The target is TssE, a type VI secretion system baseplate subunit from Oceanospirillaceae: MFEYSLLQRIAMGDEGANQSLDIGADKLKRSVQLHLQNMFNVRQGSVPTSLDYGLPDFNDLDISSGYATAVSEVRKAIKLSLERYEPRLTSVKVRHIWDEDNQLELRYEITARMNIKDKNVRVRFETLMADEKFFRVTS

The starting nanobody, numbered sequentially rather than by an antibody scheme: QVQLVESGGGLVQSGDSLRLSCTASGRIDSSYLMGWYRQAPGKRRELVADIDEFDDTDYADSVKGRFTISRDNTKDTVYLQMNSLKPEDTAVYYCNAYNYDSDEEYWGKGTQVTVSS

In silico complex, binder last:
Amino acid sequence: MFEYSLLQRIAMGDEGANQSLDIGADKLKRSVQLHLQNMFNVRQGSVPTSLDYGLPDFNDLDISSGYATAVSEVRKAIKLSLERYEPRLTSVKVRHIWDEDNQLELRYEITARMNIKDKNVRVRFETLMADEKFFRVTS
Amino acid sequence: QVQLVESGGGLVQSGDSLRLSCTASGRIDSSYLMGWYRQAPGKRRELVADIDEFDDTDYADSVKGRFTISRDNTKDTVYLQMNSLKPEDTAVYYCNAYNYDSDEEYWGKGTQVTVSS
Repeated sequence: MFEYSLLQRIAMGDEGANQSLDIGADKLKRSVQLHLQNMFNVRQGSVPTSLDYGLPDFNDLDISSGYATAVSEVRKAIKLSLERYEPRLTSVKVRHIWDEDNQLELRYEITARMNIKDKNVRVRFETLMADEKFFRVTS
Repeated sequence: QVQLVESGGGLVQSGDSLRLSCTASGRIDSSYLMGWYRQAPGKRRELVADIDEFDDTDYADSVKGRFTISRDNTKDTVYLQMNSLKPEDTAVYYCNAYNYDSDEEYWGKGTQVTVSS
């Protein structure tokens, strides 16, 4: 887990706001995706001004022997993190996706709504928790 | 294709309750997020409540504690119990179904709810 740099903190909200002026929905969605990528890889307690920012430490999860519990615990943490710290997303739903090819990695689909140019549109992201408990976020 | 038919709207007084129903003409399986939206005259359509396949619910802040969404998958029906109604709840209420797998979204025609003071 990495501490935020000043540049990362500045970029977390500014990219979406500064680039919404006739640039388009793709850049706003990309700004959100980048925030999720960063936030999911911050350990709770590492940001002094927001101790619940990021995700809990999952080092003790045993996916091979406690699969259902691990799936549920990670899903809840993702949803709560988004509700607390990503105000551009509303109606957030986090859905576990079983992946036959990668059964020890946890894959989630995130759906939510965003306001883009006066329209409230549905958006989708995927996130994958890999072996090192590192999260990759794509869209 | 899924067709959604809302019912249960009407004219009521402030403080009354109503229960809206939304019945789907097609099968609603675990791939669907179901919800209620509303639109008052001159306003944007807004989320009221939704419910996913795990019965995880979200509500607009203006309705929390007063409204309850639920679903009965054996009847392909979603309900909105609306208690302690206020004049500001006056709107057309729309049922919404979103299919996670196909990324398709369906809307009902809406049912009018009017709350007089």

All structures and binding effects described here are computed predictions, with no laboratory measurement behind them.

What does the mutation F54->Y do in the nanobody's CDR2, where the phenylalanine has no steady contact with the target? Predicted binding is stronger, and this design becomes the incumbent. The tyrosine lies against the target's R75 and R95 and hydrogen-bonds to the backbone of H96. Its hydroxyl probably anchors a ring well suited to the flat faces of arginines.

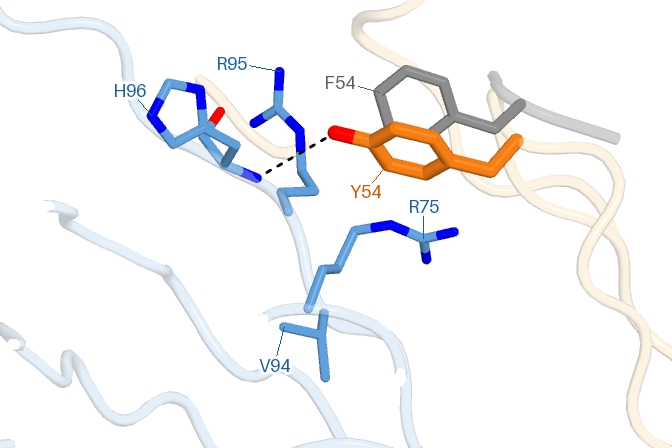
F54->Y near the target's R75, R95 and H96, with the old side chain gray, the new one orange and target residues blue. Dashes in these pictures mark polar contacts in a single prediction; the discussion ignores those that don't recur across predictions.

Next door, the binder's E53 forms a salt bridge with the target's R95, so what follows from E53->Y? The modelled interaction gets weaker, and E53 stays. The tyrosine finds no lasting partner, apparently giving up a charge pair for nothing.

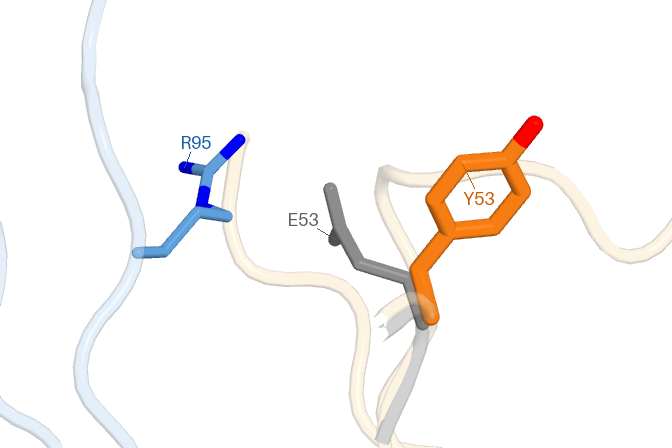
E53->Y beside the target's R95.

What about D58->A, trimming a CDR2 aspartate that rests against the target's S91 in the incumbent? This design is a much poorer predicted binder and is set aside. The nanobody docks differently, with the alanine just grazing the target's R122 and R124. In this sequence, the acid may help select the orientation.

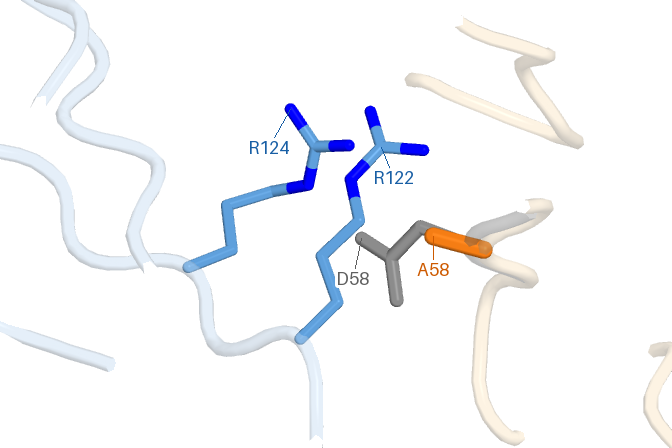
D58->A in overlaid poses, with the target's R122 and R124.

In CDR3, Y98 leans on the target's R122 and hydrogen-bonds to R124; how does Y98->F compare? Predicted binding is essentially unchanged, so the incumbent stands. Phenylalanine keeps the R122 contact without the hydrogen bond, suggesting that the hydroxyl adds little here.

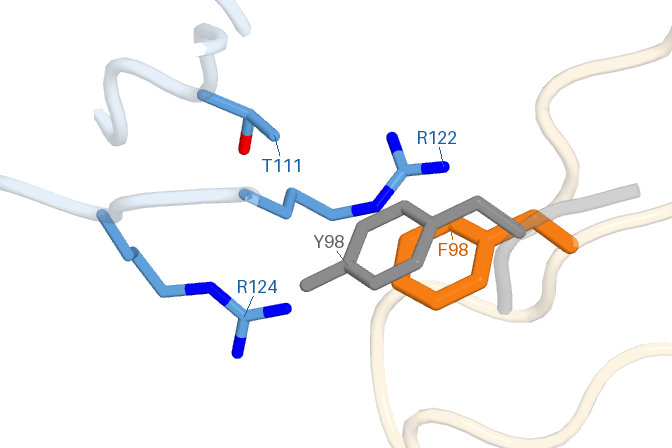
Y98->F with the target's T111, R122 and R124.

What happens when Y54->W enlarges the ring that touches the target's R75, R95 and H96? Predicted binding is reduced, and tyrosine remains. Tryptophan makes no stable contact, and the binder's D52 and D56 lose their packing against the target's K93 and K79, respectively. The bulkier ring probably fits badly and unsettles the loop.

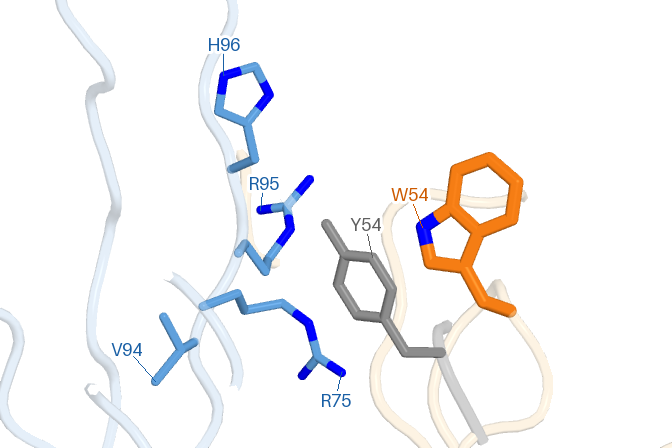
Y54->W among the target's R75, R95 and H96.

And if Y54->E offers those same target arginines a negative charge? The result is a poorer predicted binder, which is not kept. The pose shifts and the glutamate pairs with the target's R113 instead, while the binder's D52 loses K93 and its D56 loses R75 and K79. Charge alone seems unable to replace the tyrosine's fit.

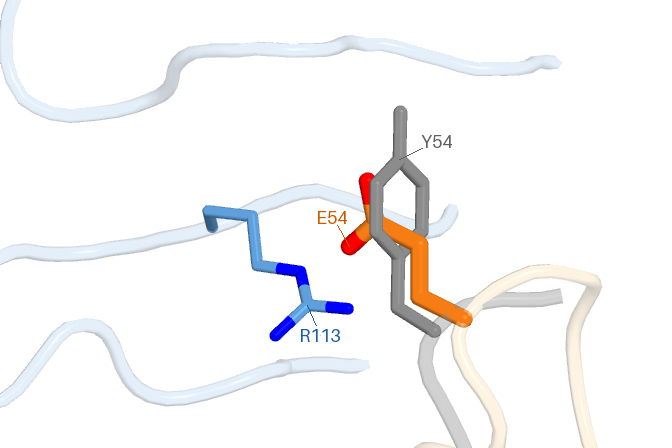
Y54->E in overlaid poses, with the target's R113.

The binder's D52, also in CDR2, sits against the target's K93; what comes of D52->S? The modelled interaction gets far weaker, and the aspartate is retained. The nanobody adopts another pose, where serine merely brushes the target's R122. An acid beside the lysine may help position CDR2, even without a salt bridge.

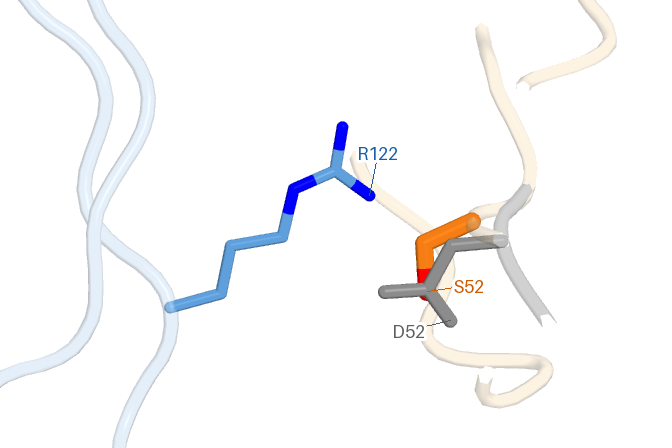
D52->S in overlaid poses, with the target's R122.

What is the effect of E105->W, at a CDR3 glutamate that forms salt bridges with the target's R113 and R122? Predicted binding is greatly reduced, and the incumbent holds. No reliable docking emerges, so there are no new contacts to read. Lost charge, added bulk or both could be responsible.

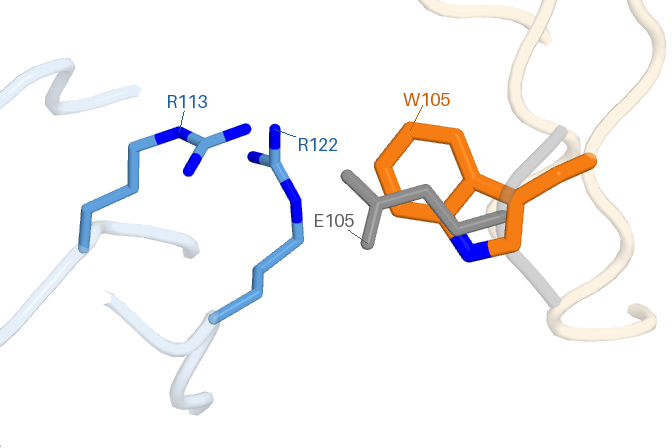
E105->W near the target's R113 and R122.

How does E105->D fare, shortening the acid that reaches those target arginines? It gives a better predicted binder and the new incumbent, now carrying Y54 and D105. Aspartate keeps the salt bridge to the target's R122 but gives up R113. The contacts do not explain the gain, though a shorter side chain may have less flexibility to lose on binding.

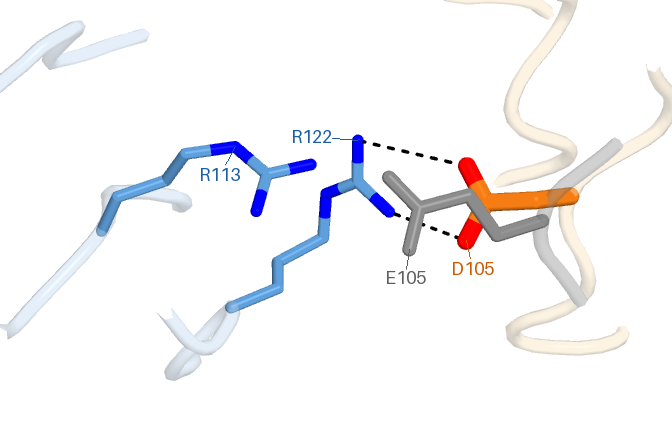
E105->D with the target's R113 and R122.

What does S102->T change, at a CDR3 serine with no consistent target contact? Predicted binding stays about the same, and the serine is kept. Threonine does not engage the target either, so its extra methyl presumably has nothing to act on.

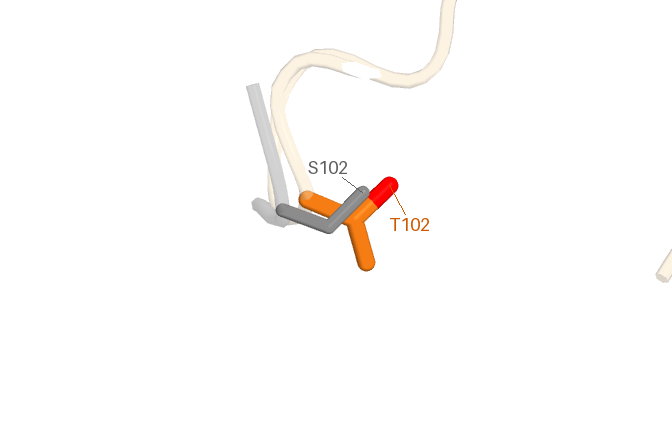
S102->T, with no target residue near enough to draw.

What if E53->D, Y54->W, D56->Y and D103->Y arrive together? In the incumbent, E53 pairs with the target's R95, Y54 touches R75, R95 and H96, D56 pairs with R75 and lies against K79, and CDR3's D103 pairs with R124. Predicted binding is far weaker, and all four mutations are dropped. No trustworthy pose is found. Removing acids and adding bulk plausibly clashes with this basic surface, but this design cannot apportion the blame.

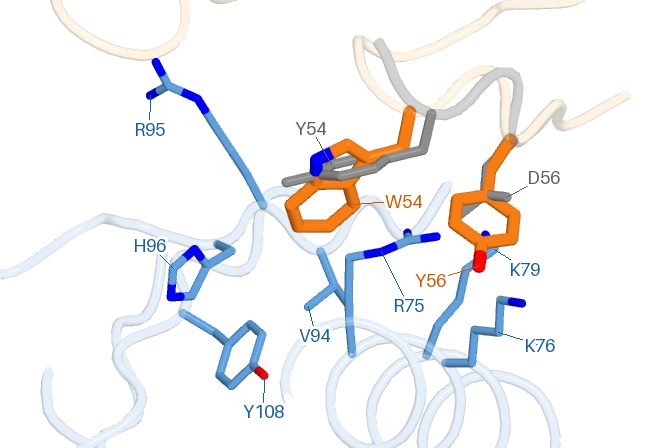
Y54->W and D56->Y overlaid on the incumbent's pose, near the target's R75, K79, R95 and H96.

What does D56->Y do alone, replacing the CDR2 acid at the target's helical R75 and K79? Again predicted binding is sharply reduced, so D56 stays. The complex has no dependable pose. This mutation is enough to do such damage by itself, probably because the basic helix favors a compact, negative partner.

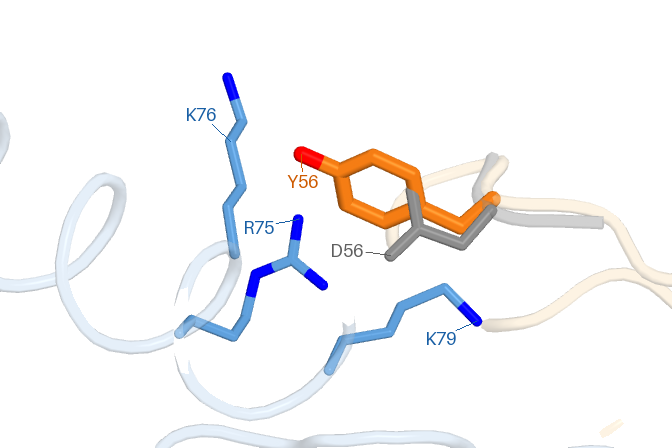
D56->Y overlaid on the incumbent's pose, with the target's R75, K76 and K79.

With D105 now in place, how does Y54->E behave at the tyrosine contacting the target's R75, R95 and H96? The modelled interaction gets much weaker, leaving the incumbent in place. Glutamate holds no steady contact, the binder's D56 loses the target's K79, and framework R44 loses its hydrogen bond to the target's D118 backbone. The binder's L47, D103 and D105 gain contacts with the target's S91, R124 and R113, respectively, but these apparently cannot make up for the tyrosine.

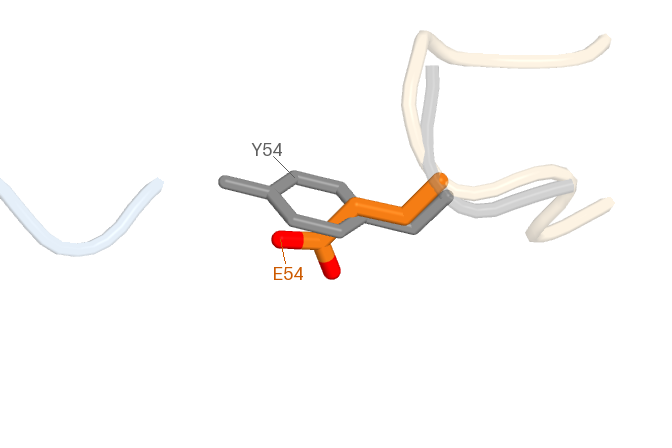
Y54->E in overlaid poses, with no target residue close enough to show.

What results from combining D58->A with N96->D, Y98->F and Y100->R in CDR3? The incumbent's D58 touches the target's S91 and pairs with K79 and K93, but also lies near the like-charged E83. The binder's N96 skims the target's R122, Y98 contacts R122 and R124, and Y100 rests on R95 with a backbone hydrogen bond to R124. Predicted binding is improved, and all four mutations enter the incumbent.

D96 now forms a salt bridge with the target's R122, which also gains a hydrogen bond from framework Y37 and still touches F98. A58 keeps the target's S91, and R100 preserves the tyrosine's contacts despite sharing R95's charge. The new bridge and relief from E83 may contribute, but no single mutation can be credited. D58->A was very costly alone in an earlier incumbent, so its effect appears to depend on the surrounding sequence.

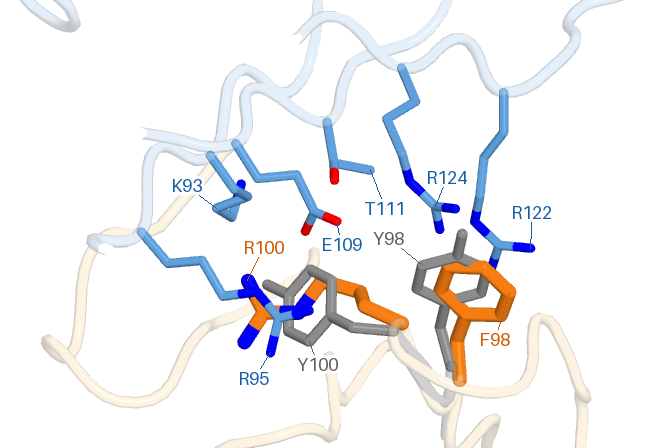
Y100->R and Y98->F among the target's R95, T111, R122 and R124.

How about S30->D in CDR1, together with R100->E, D101->Y and D105->Y in CDR3? Beforehand, S30 grazes the target's R95, R100 contacts R95 and R124, D101 pairs with R95, and D105 pairs with R122. This design is a far poorer predicted binder and is discarded. In a different pose, E100 pairs with the target's K79 and K93, Y105 packs against H96 and hydrogen-bonds to its backbone, and D30 and Y101 have no stable partners. Losing the original salt bridges may release CDR3, though the individual effects cannot be separated.

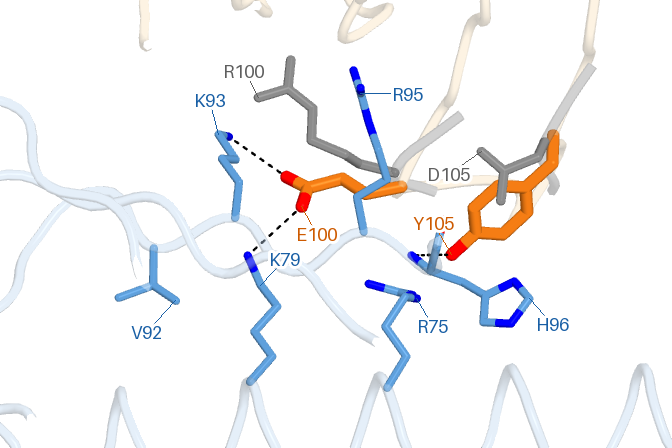
R100->E and D105->Y in overlaid poses, with the target's K79, K93, R95 and H96.

The binder's R100 lies against the like-charged target R95 and makes a backbone hydrogen bond to R124; what does R100->H bring? Predicted binding is much weaker, and arginine stays. No credible pose remains to explain why. Tyrosine and arginine both sit against R95, so perhaps histidine lacks their reach.

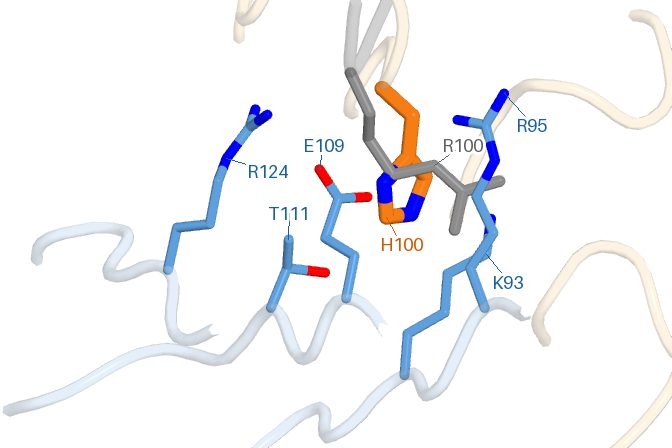
R100->H near the target's K93, R95 and R124.

What happens when F98->V swaps the ring against the target's R122 for a small branched side chain? The modelled interaction gets weaker, and phenylalanine is retained. Valine still touches R122, but probably covers less of it than either aromatic residue and cannot offer a cation–π interaction.

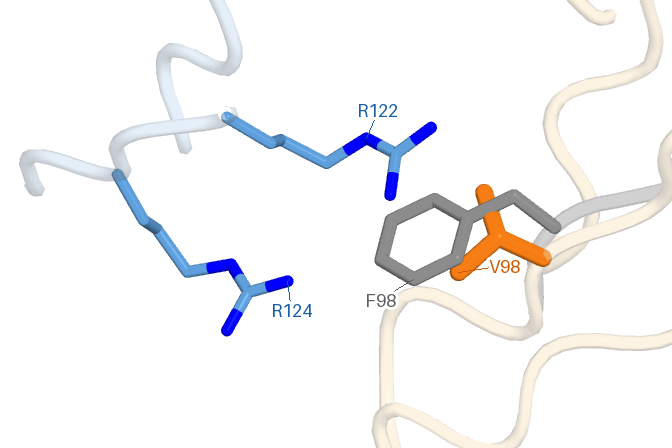
F98->V with the target's R122 and R124.

The best design overall carries F54->Y, D58->A, N96->D, Y98->F, Y100->R and E105->D. It is a far better predicted binder than the start, with a confidently modelled interface.

Its sequence is: QVQLVESGGGLVQSGDSLRLSCTASGRIDSSYLMGWYRQAPGKRRELVADIDEYDDTAYADSVKGRFTISRDNTKDTVYLQMNSLKPEDTAVYYCDAFNRDSDEDYWGKGTQVTVSS

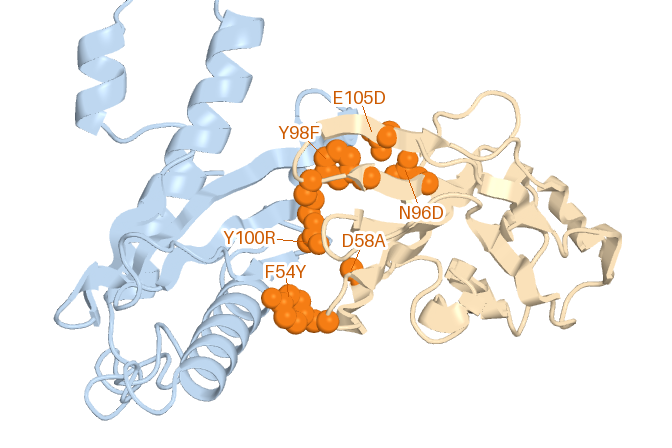
The whole final complex, with the target pale blue, the binder pale orange and side chains that differ from the start as orange spheres.

What, then, does this target want? The predictions favor well-placed acids and a few fitted aromatic rings against its arginine- and lysine-rich face. In CDR2, that means tyrosine at 54 for the target's R75, R95 and H96 backbone, aspartate at 56 for R75 and K79, and aspartates at 50 and 52 beside K93. Glutamate is also preferred to tyrosine at the binder's position 53.

In CDR3, the favored design sets D96 and D105 against the target's R122, D101 against R95 and D103 against R124. Position 98 prefers an aromatic ring, with or without a hydroxyl, and position 100 accommodates tyrosine or arginine. The binder's L33 supports the interface at the target's K93, and its Y37 at R113 and R122.

The predictions argue against trading the acids at 53, 56 or 105 for bulky aromatics, and against serine at 52, tryptophan or glutamate at 54, valine at 98 and histidine at 100. They favor alanine at 58 only in the company of the CDR3 mutations.